# A nanobody against a Kribbella PD-(D/E)XK nuclease superfamily protein

The surface this nanobody covers combines a helix, the loop that follows it and a largely hydrophobic strand. It belongs to a PD-(D/E)XK nuclease superfamily protein from Kribbella, and the sequence shown may be a single domain. All structures and outcomes here are computed, with each effect resting on how a predicted interface is rated and none on measurement.

Target: MNFGIAMSTLAGENPLALKLYLLTRTGNVDYDEAAAMVVAACELWPARAIAAASHAAEPDAEWTSPNHSTCDLIGLAAEGITPRVLLIDVKGC

Starting nanobody: EVQLVESGGGTVQPGGSLRLSCEVSGTDVDKADVGWDRQAPGKQRELVATIIGKDVIYYADSVKGRFAISRDKDKNTVYLEMNNLKPEDTAVYYCDVNAYDKKSRRFSDSWGQGTQVTVSS

Numbering runs sequentially along each chain and follows no antibody scheme. Each candidate adds mutations to the running best, initially the starting nanobody, and is compared with it.

## CDR contacts along the helix and strand

Candidate 1. What happens when the binder's Ile52 goes to Leu in CDR2 and Tyr100 to Lys in CDR3?

Prediction: The modelled interface deteriorates sharply. In the starting design, Ile52 rests against target Ile50 and Pro83, and Tyr100 against target Ile88. The candidate cannot be placed reliably, so its contacts are unknown. A charged lysine may suit that hydrophobic strand poorly, but either mutation could be responsible.

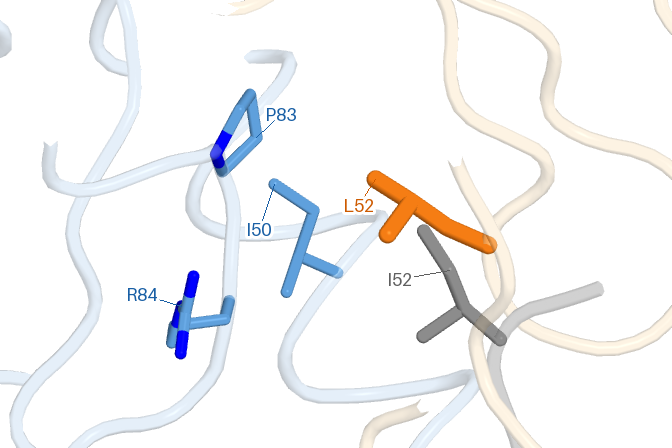
Ile52 to Leu near target Ile50, Pro83 and Arg84, with the old side chain gray, the new one orange and target residues blue. Each close-up shows one of several predicted models, with close polar atoms joined by dashes; the text follows the consensus of the predictions, so the two can differ.

Candidate 2. How does the binder fare with Val56 to Ile in CDR2 and Asp109 to Tyr in CDR3?

Prediction: The modelled interface deteriorates, and its geometry becomes uncertain. Val56 normally sits against target Ala49, Ile50 and Ala53, while Asp109 forms a salt bridge with target Arg84. Tyrosine cannot supply that charge, and isoleucine may crowd the helix.

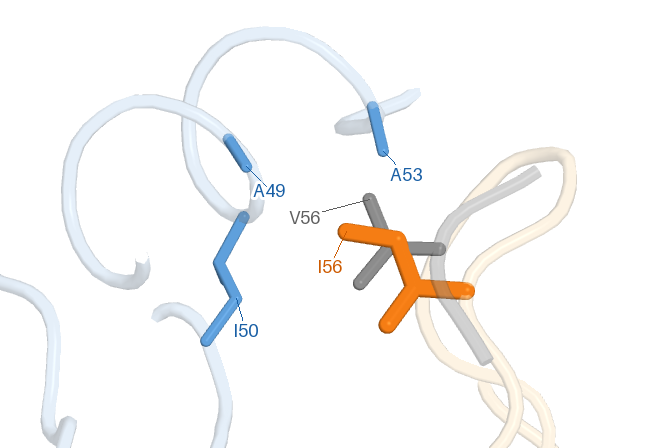
Val56 to Ile beside target Ala49, Ile50 and Ala53.

Candidate 3. What if Ile52 to Leu is paired with Phe107 to Val in CDR3?

Prediction: A large deterioration follows, with no dependable model of the complex. The binder's Phe107 spans target Val85, Leu86 and Ile88, a stretch that valine is probably too short to cover. Leucine also changes the branching beside target Ile50, so the blame cannot be divided.

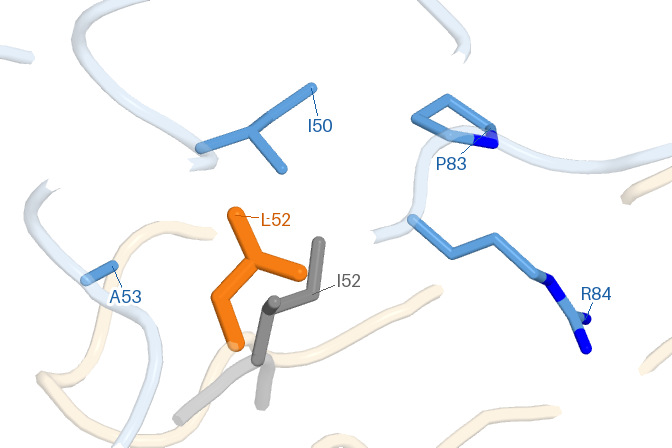
Ile52 to Leu with target Ile50, Ala53, Pro83 and Arg84.

Candidate 4. What comes of Gly53 to His in CDR2 together with Tyr100 to Trp?

Prediction: The modelled interface deteriorates greatly, and no clear arrangement emerges. The binder's Gly53 only grazes target Ala53 and His55, and Tyr100 meets target Ile88. Both replacements add bulk, which may not fit at one site or both.

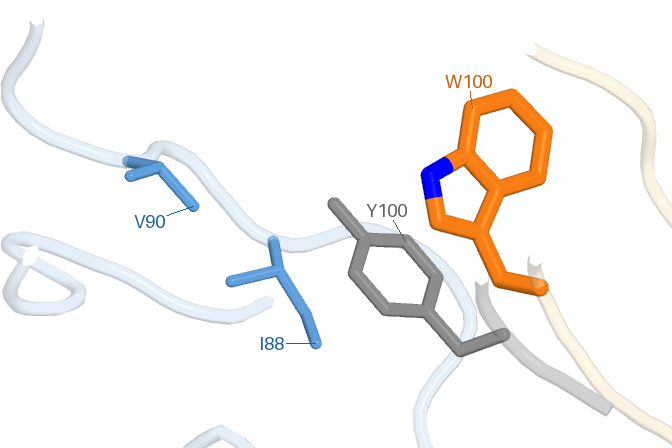
Tyr100 to Trp near target Ile88 and Val90, with the candidate laid onto the earlier design's pose.

Candidate 5. How do Lys31 to Tyr in CDR1 and Val56 to Ile compare with the running best?

Prediction: They make the modelled interface deteriorate, leaving the binder's placement unsettled. Its Lys31 has just a marginal contact with target His55, whereas Val56 lies directly on the helix. Both candidates carrying Ile56 lose ground, which suggests a shared cause without isolating it.

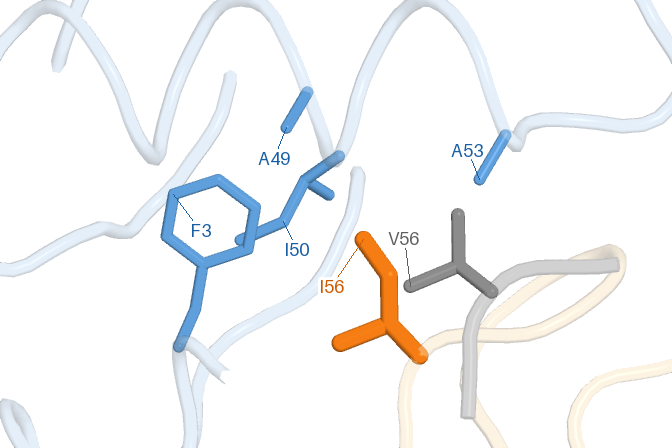
Val56 to Ile among target Phe3, Ala49, Ile50 and Ala53.

Candidate 6. What is the effect of Gly53 to Ser with Phe107 to Pro?

Prediction: The deterioration is severe, and the complex has no trustworthy pose. Serine adds a small side chain where glycine skims target Ala53 and His55. Proline removes the ring covering target Val85, Leu86 and Ile88 and constrains the CDR3 backbone, making it a plausible, unproven culprit.

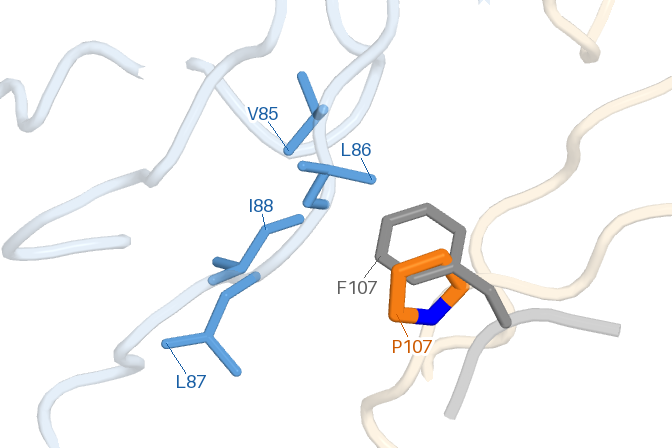
Phe107 to Pro opposite target Val85, Leu86, Leu87 and Ile88.

## CDR2 and the target helix

Candidate 7. What follows from Asp55 to Pro and Tyr58 to His, both in CDR2?

Prediction: The modelled interface deteriorates markedly, with no reliable docking. The binder's Asp55 brushes target Ala53, and Tyr58 leans on target Ile50 and Pro83. Proline may distort the loop, and the more polar histidine may be a poor partner for those nonpolar residues.

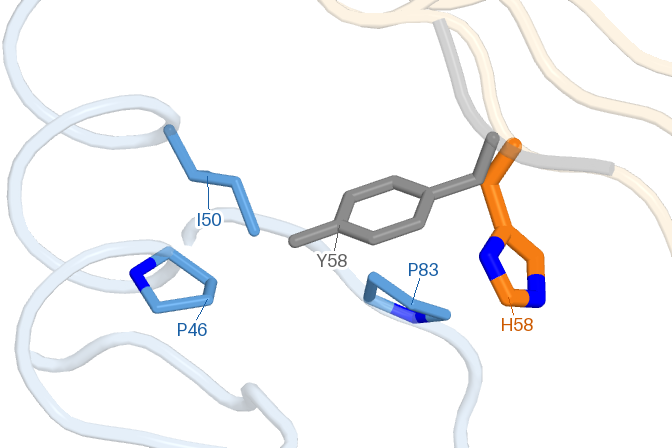
Tyr58 to His near target Pro46, Ile50 and Pro83.

Candidate 8. And if Tyr58 to His comes with Gly53 to Trp?

Prediction: Here the modelled interface deteriorates steeply, and the pose is again unresolved. Histidine replaces the tyrosine that meets target Ile50 and Pro83, while the largest side chain replaces a glycine close to target Ala53 and His55. Polarity, crowding or both could account for it.

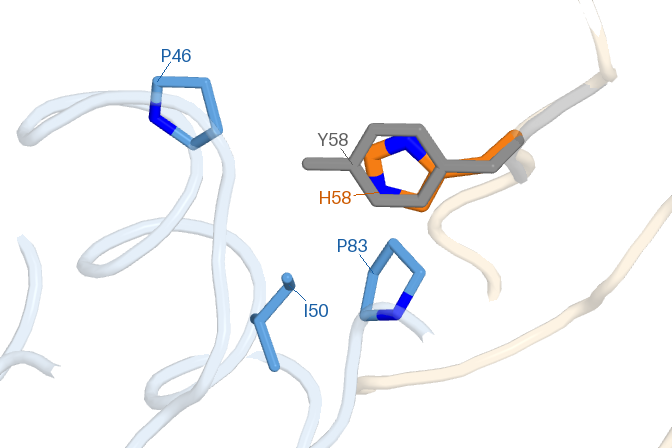
Tyr58 to His near target Pro46, Ile50 and Pro83, with the candidate overlaid on the earlier design's pose.

Candidate 9. What do Ile52 to Trp and Tyr58 to Met do together?

Prediction: The modelled interface improves, and this candidate becomes the running best. The binder shifts on the target. Both old side chains met target Ile50 and Pro83; now Trp52 covers target Ile50, Ala53 and Arg84, and Met58 reaches target Ile5 and Leu10. A broad ring and a flexible nonpolar chain seem to engage more hydrophobic surface, though neither is tested alone.

The binder's Asp33 also gains hydrogen bonds to target Ser54 and His55. In exchange, binder Asp30 loses its bond to His55, binder Lys54 its bond to the Ser54 backbone, and binder Val56 its contact with Ala49.

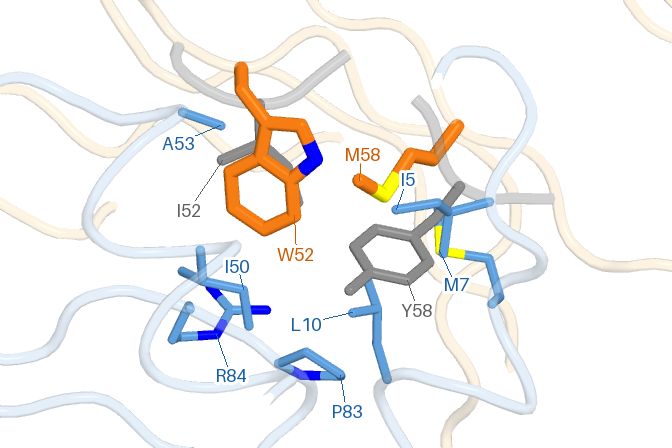
Ile52 to Trp and Tyr58 to Met with target Ile5, Met7, Leu10, Ile50, Ala53, Pro83 and Arg84.

Candidate 10. What does Lys54 to Thr in CDR2 do by itself?

Prediction: It improves the modelled interface and joins Trp52 and Met58 in the running best. Lysine had a salt bridge with target Asp60 and hydrogen bonds to the backbone of target Ala52, Ala56 and Glu58. Threonine gives these up, keeps the packing and backbone pairing with target Ala53, and adds a hydrogen bond to that residue's backbone. A short polar side chain may fit the helix end better than a long, mobile one.

Elsewhere, binder Asp33 trades its bonds to target Ser54 and His55 for one to the His55 backbone, and binder Gln44 loses its bond to target Pro15.

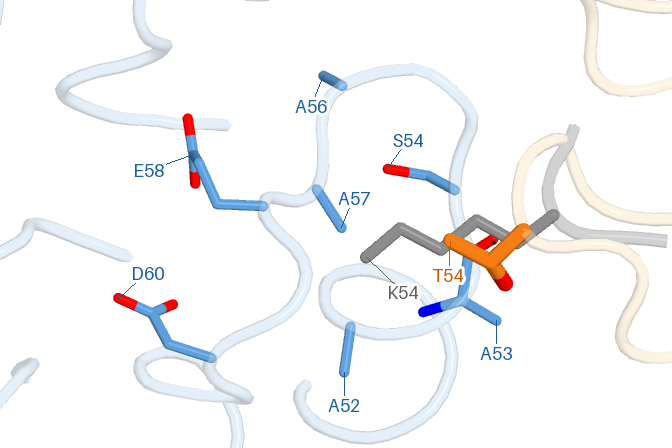
Lys54 to Thr beside target Ala52, Ala53, Ser54, Ala56, Ala57, Glu58 and Asp60.

## Around target His55 and the strand

Candidate 11. How does the running best respond to Gly53 to Ser and Tyr100 to Phe?

Prediction: Its modelled interface deteriorates. The binder's Gly53 pairs backbone to backbone with target Ala53, whereas serine bonds to the backbone of target His55. Phe100 keeps tyrosine's contact with target Val90 and adds Ile88. Binder Asp33 lets go of His55 and bonds to target Ser54, and binder Leu47 leaves target Thr82. The rearrangement around His55 may outweigh the extra hydrophobic contact.

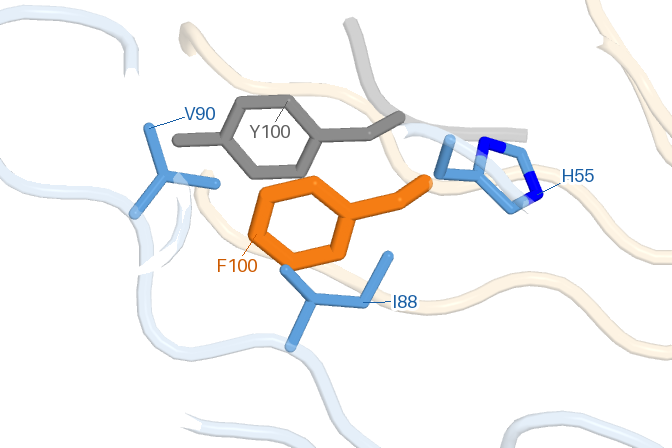
Tyr100 to Phe with target His55, Ile88 and Val90.

Candidate 12. What about Asp33 to Tyr alone, in CDR1?

Prediction: The modelled interface deteriorates drastically, and no credible pose remains. The binder's Asp33 nestles against target Ser54 and His55 and hydrogen-bonds to the His55 backbone. The loss belongs to this single mutation, probably because a bulky ring cannot occupy the place of a compact carboxylate.

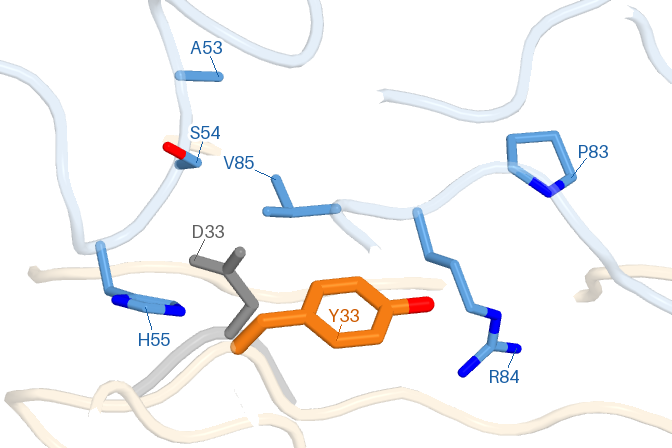
Asp33 to Tyr near target Ala53, Ser54, His55, Pro83, Arg84 and Val85, with the candidate laid onto the earlier design's pose.

Candidate 13. Does Ile57 to Glu in CDR2 change anything?

Prediction: Yes, the modelled interface deteriorates. Neither side chain makes a consistent contact with the target. Binder Asp33 gains a bond to target Ser54 and binder Tyr100 picks up target Ile88, so the contacts do not explain the decline. An indirect effect on CDR2's shape is possible.

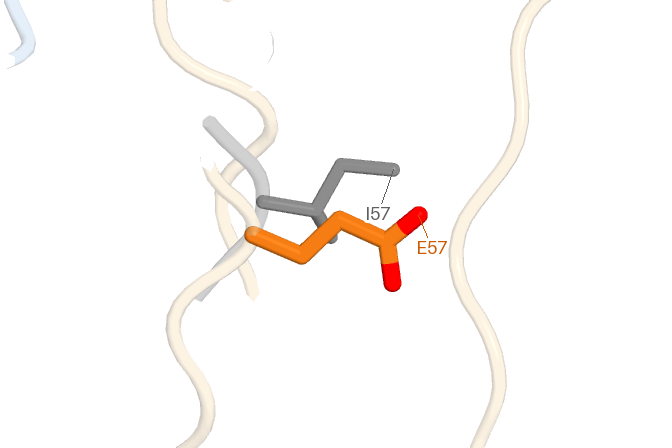
Ile57 to Glu, with no target residue close enough to be drawn.

Candidate 14. What results from Thr54 to Lys combined with Asn98 to Phe in CDR3?

Prediction: A large deterioration of the modelled interface results, and the pose shifts. Lysine recovers the salt bridge with target Asp60 and backbone bonds to target Ala52 and Glu58. Phe98 lies along target Val85 to Ile88, but sacrifices asparagine's hydrogen bonds to target His55 and the Val85 backbone. Binder Asp33 moves its bond from His55 to Ser54, and Phe107 takes over target Val90 from Tyr100.

Lysine has already fared worse than threonine here, and the lost polar anchors may add to the cost.

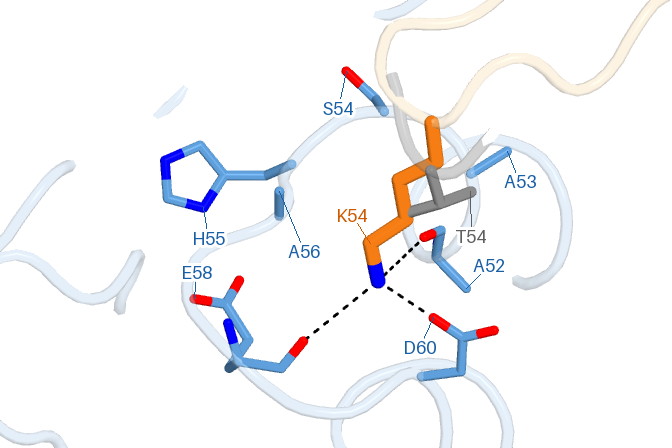
Thr54 to Lys beside target Ala52, Ala53, Ser54, His55, Ala56, Glu58 and Asp60.

## CDR3 and target Arg84

Candidate 15. Where do Gly53 to Gln and Asp96 to Tyr, in CDR2 and CDR3, leave the design?

Prediction: The modelled interface deteriorates heavily, and the binder has no well-defined position. Its Gly53 normally pairs with the backbone of target Ala53, and Asp96 forms a salt bridge with target Arg84. Added bulk at either site could be the trouble, and this pair cannot show whether the charge matters.

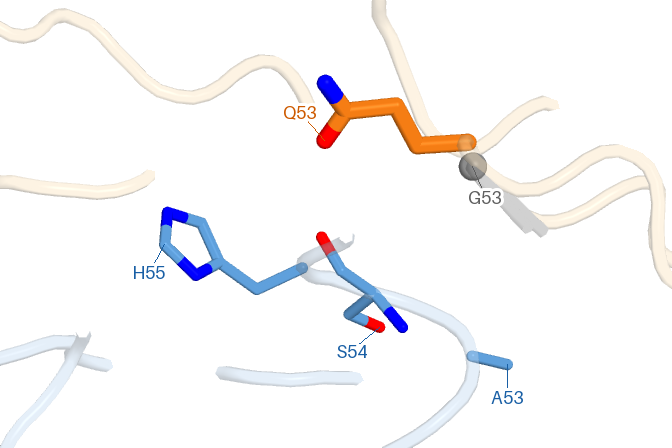
Gly53 to Gln near target Ala53, Ser54 and His55.

Candidate 16. What happens with Asp96 to Asn and Ser108 to Thr, both in CDR3?

Prediction: The modelled interface improves, and both mutations enter the running best. Asparagine gives up the salt bridge and only brushes target Arg84, while neither Ser108 nor Thr108 has a steady target contact. Farther away, binder Leu47 gains target Met7, and Met58 renews its contacts with target Ile5 and Leu10. The binder may settle better against that hydrophobic patch, but the local contacts do not explain the gain, and neither mutation can take sole credit.

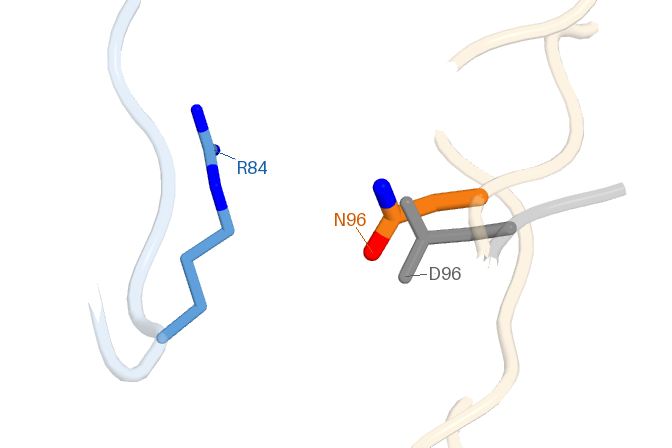
Asp96 to Asn beside target Arg84.

## What the target wants from a binder

The best design overall carries Ile52 to Trp, Lys54 to Thr, Tyr58 to Met, Asp96 to Asn and Ser108 to Thr. Its modelled interface is far better than the starting one, though predicted with only moderate confidence.

Final nanobody: EVQLVESGGGTVQPGGSLRLSCEVSGTDVDKADVGWDRQAPGKQRELVATIWGTDVIMYADSVKGRFAISRDKDKNTVYLEMNNLKPEDTAVYYCNVNAYDKKSRRFTDSWGQGTQVTVSS

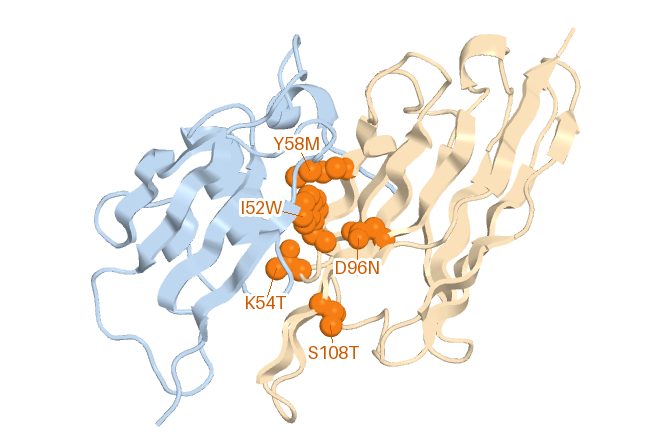
The whole final complex, with the target pale blue, the binder pale orange and side chains that differ from the start as orange spheres.

The predictions favor hydrophobic cover in three places. Binder Trp52 and Val56 lie on the helix around target Ala53, Met58 and Leu47 meet target Ile5, Met7 and Leu10, and the aromatic Phe107 and Tyr100 cover the strand from target Val85 to Val90.

Around target Ala53 to His55, they favor compact residues that make hydrogen bonds: binder Asp33, Gly53, Thr54 and Asn98. The evidence is most direct for Asp33 and Thr54, where single mutations isolate the effect. Salt bridges are not automatically valuable. Binder Asp109 keeps one with target Arg84, but those from positions 54 and 96 disappear in candidates that improve.

The predictions argue against tyrosine at binder position 33, lysine at 54 and glutamate at 57. More tentatively, since these appear only in paired mutations, they discourage any side chain at 53, leucine at 52, isoleucine at 56, histidine at 58, and replacing Tyr100 or Phe107.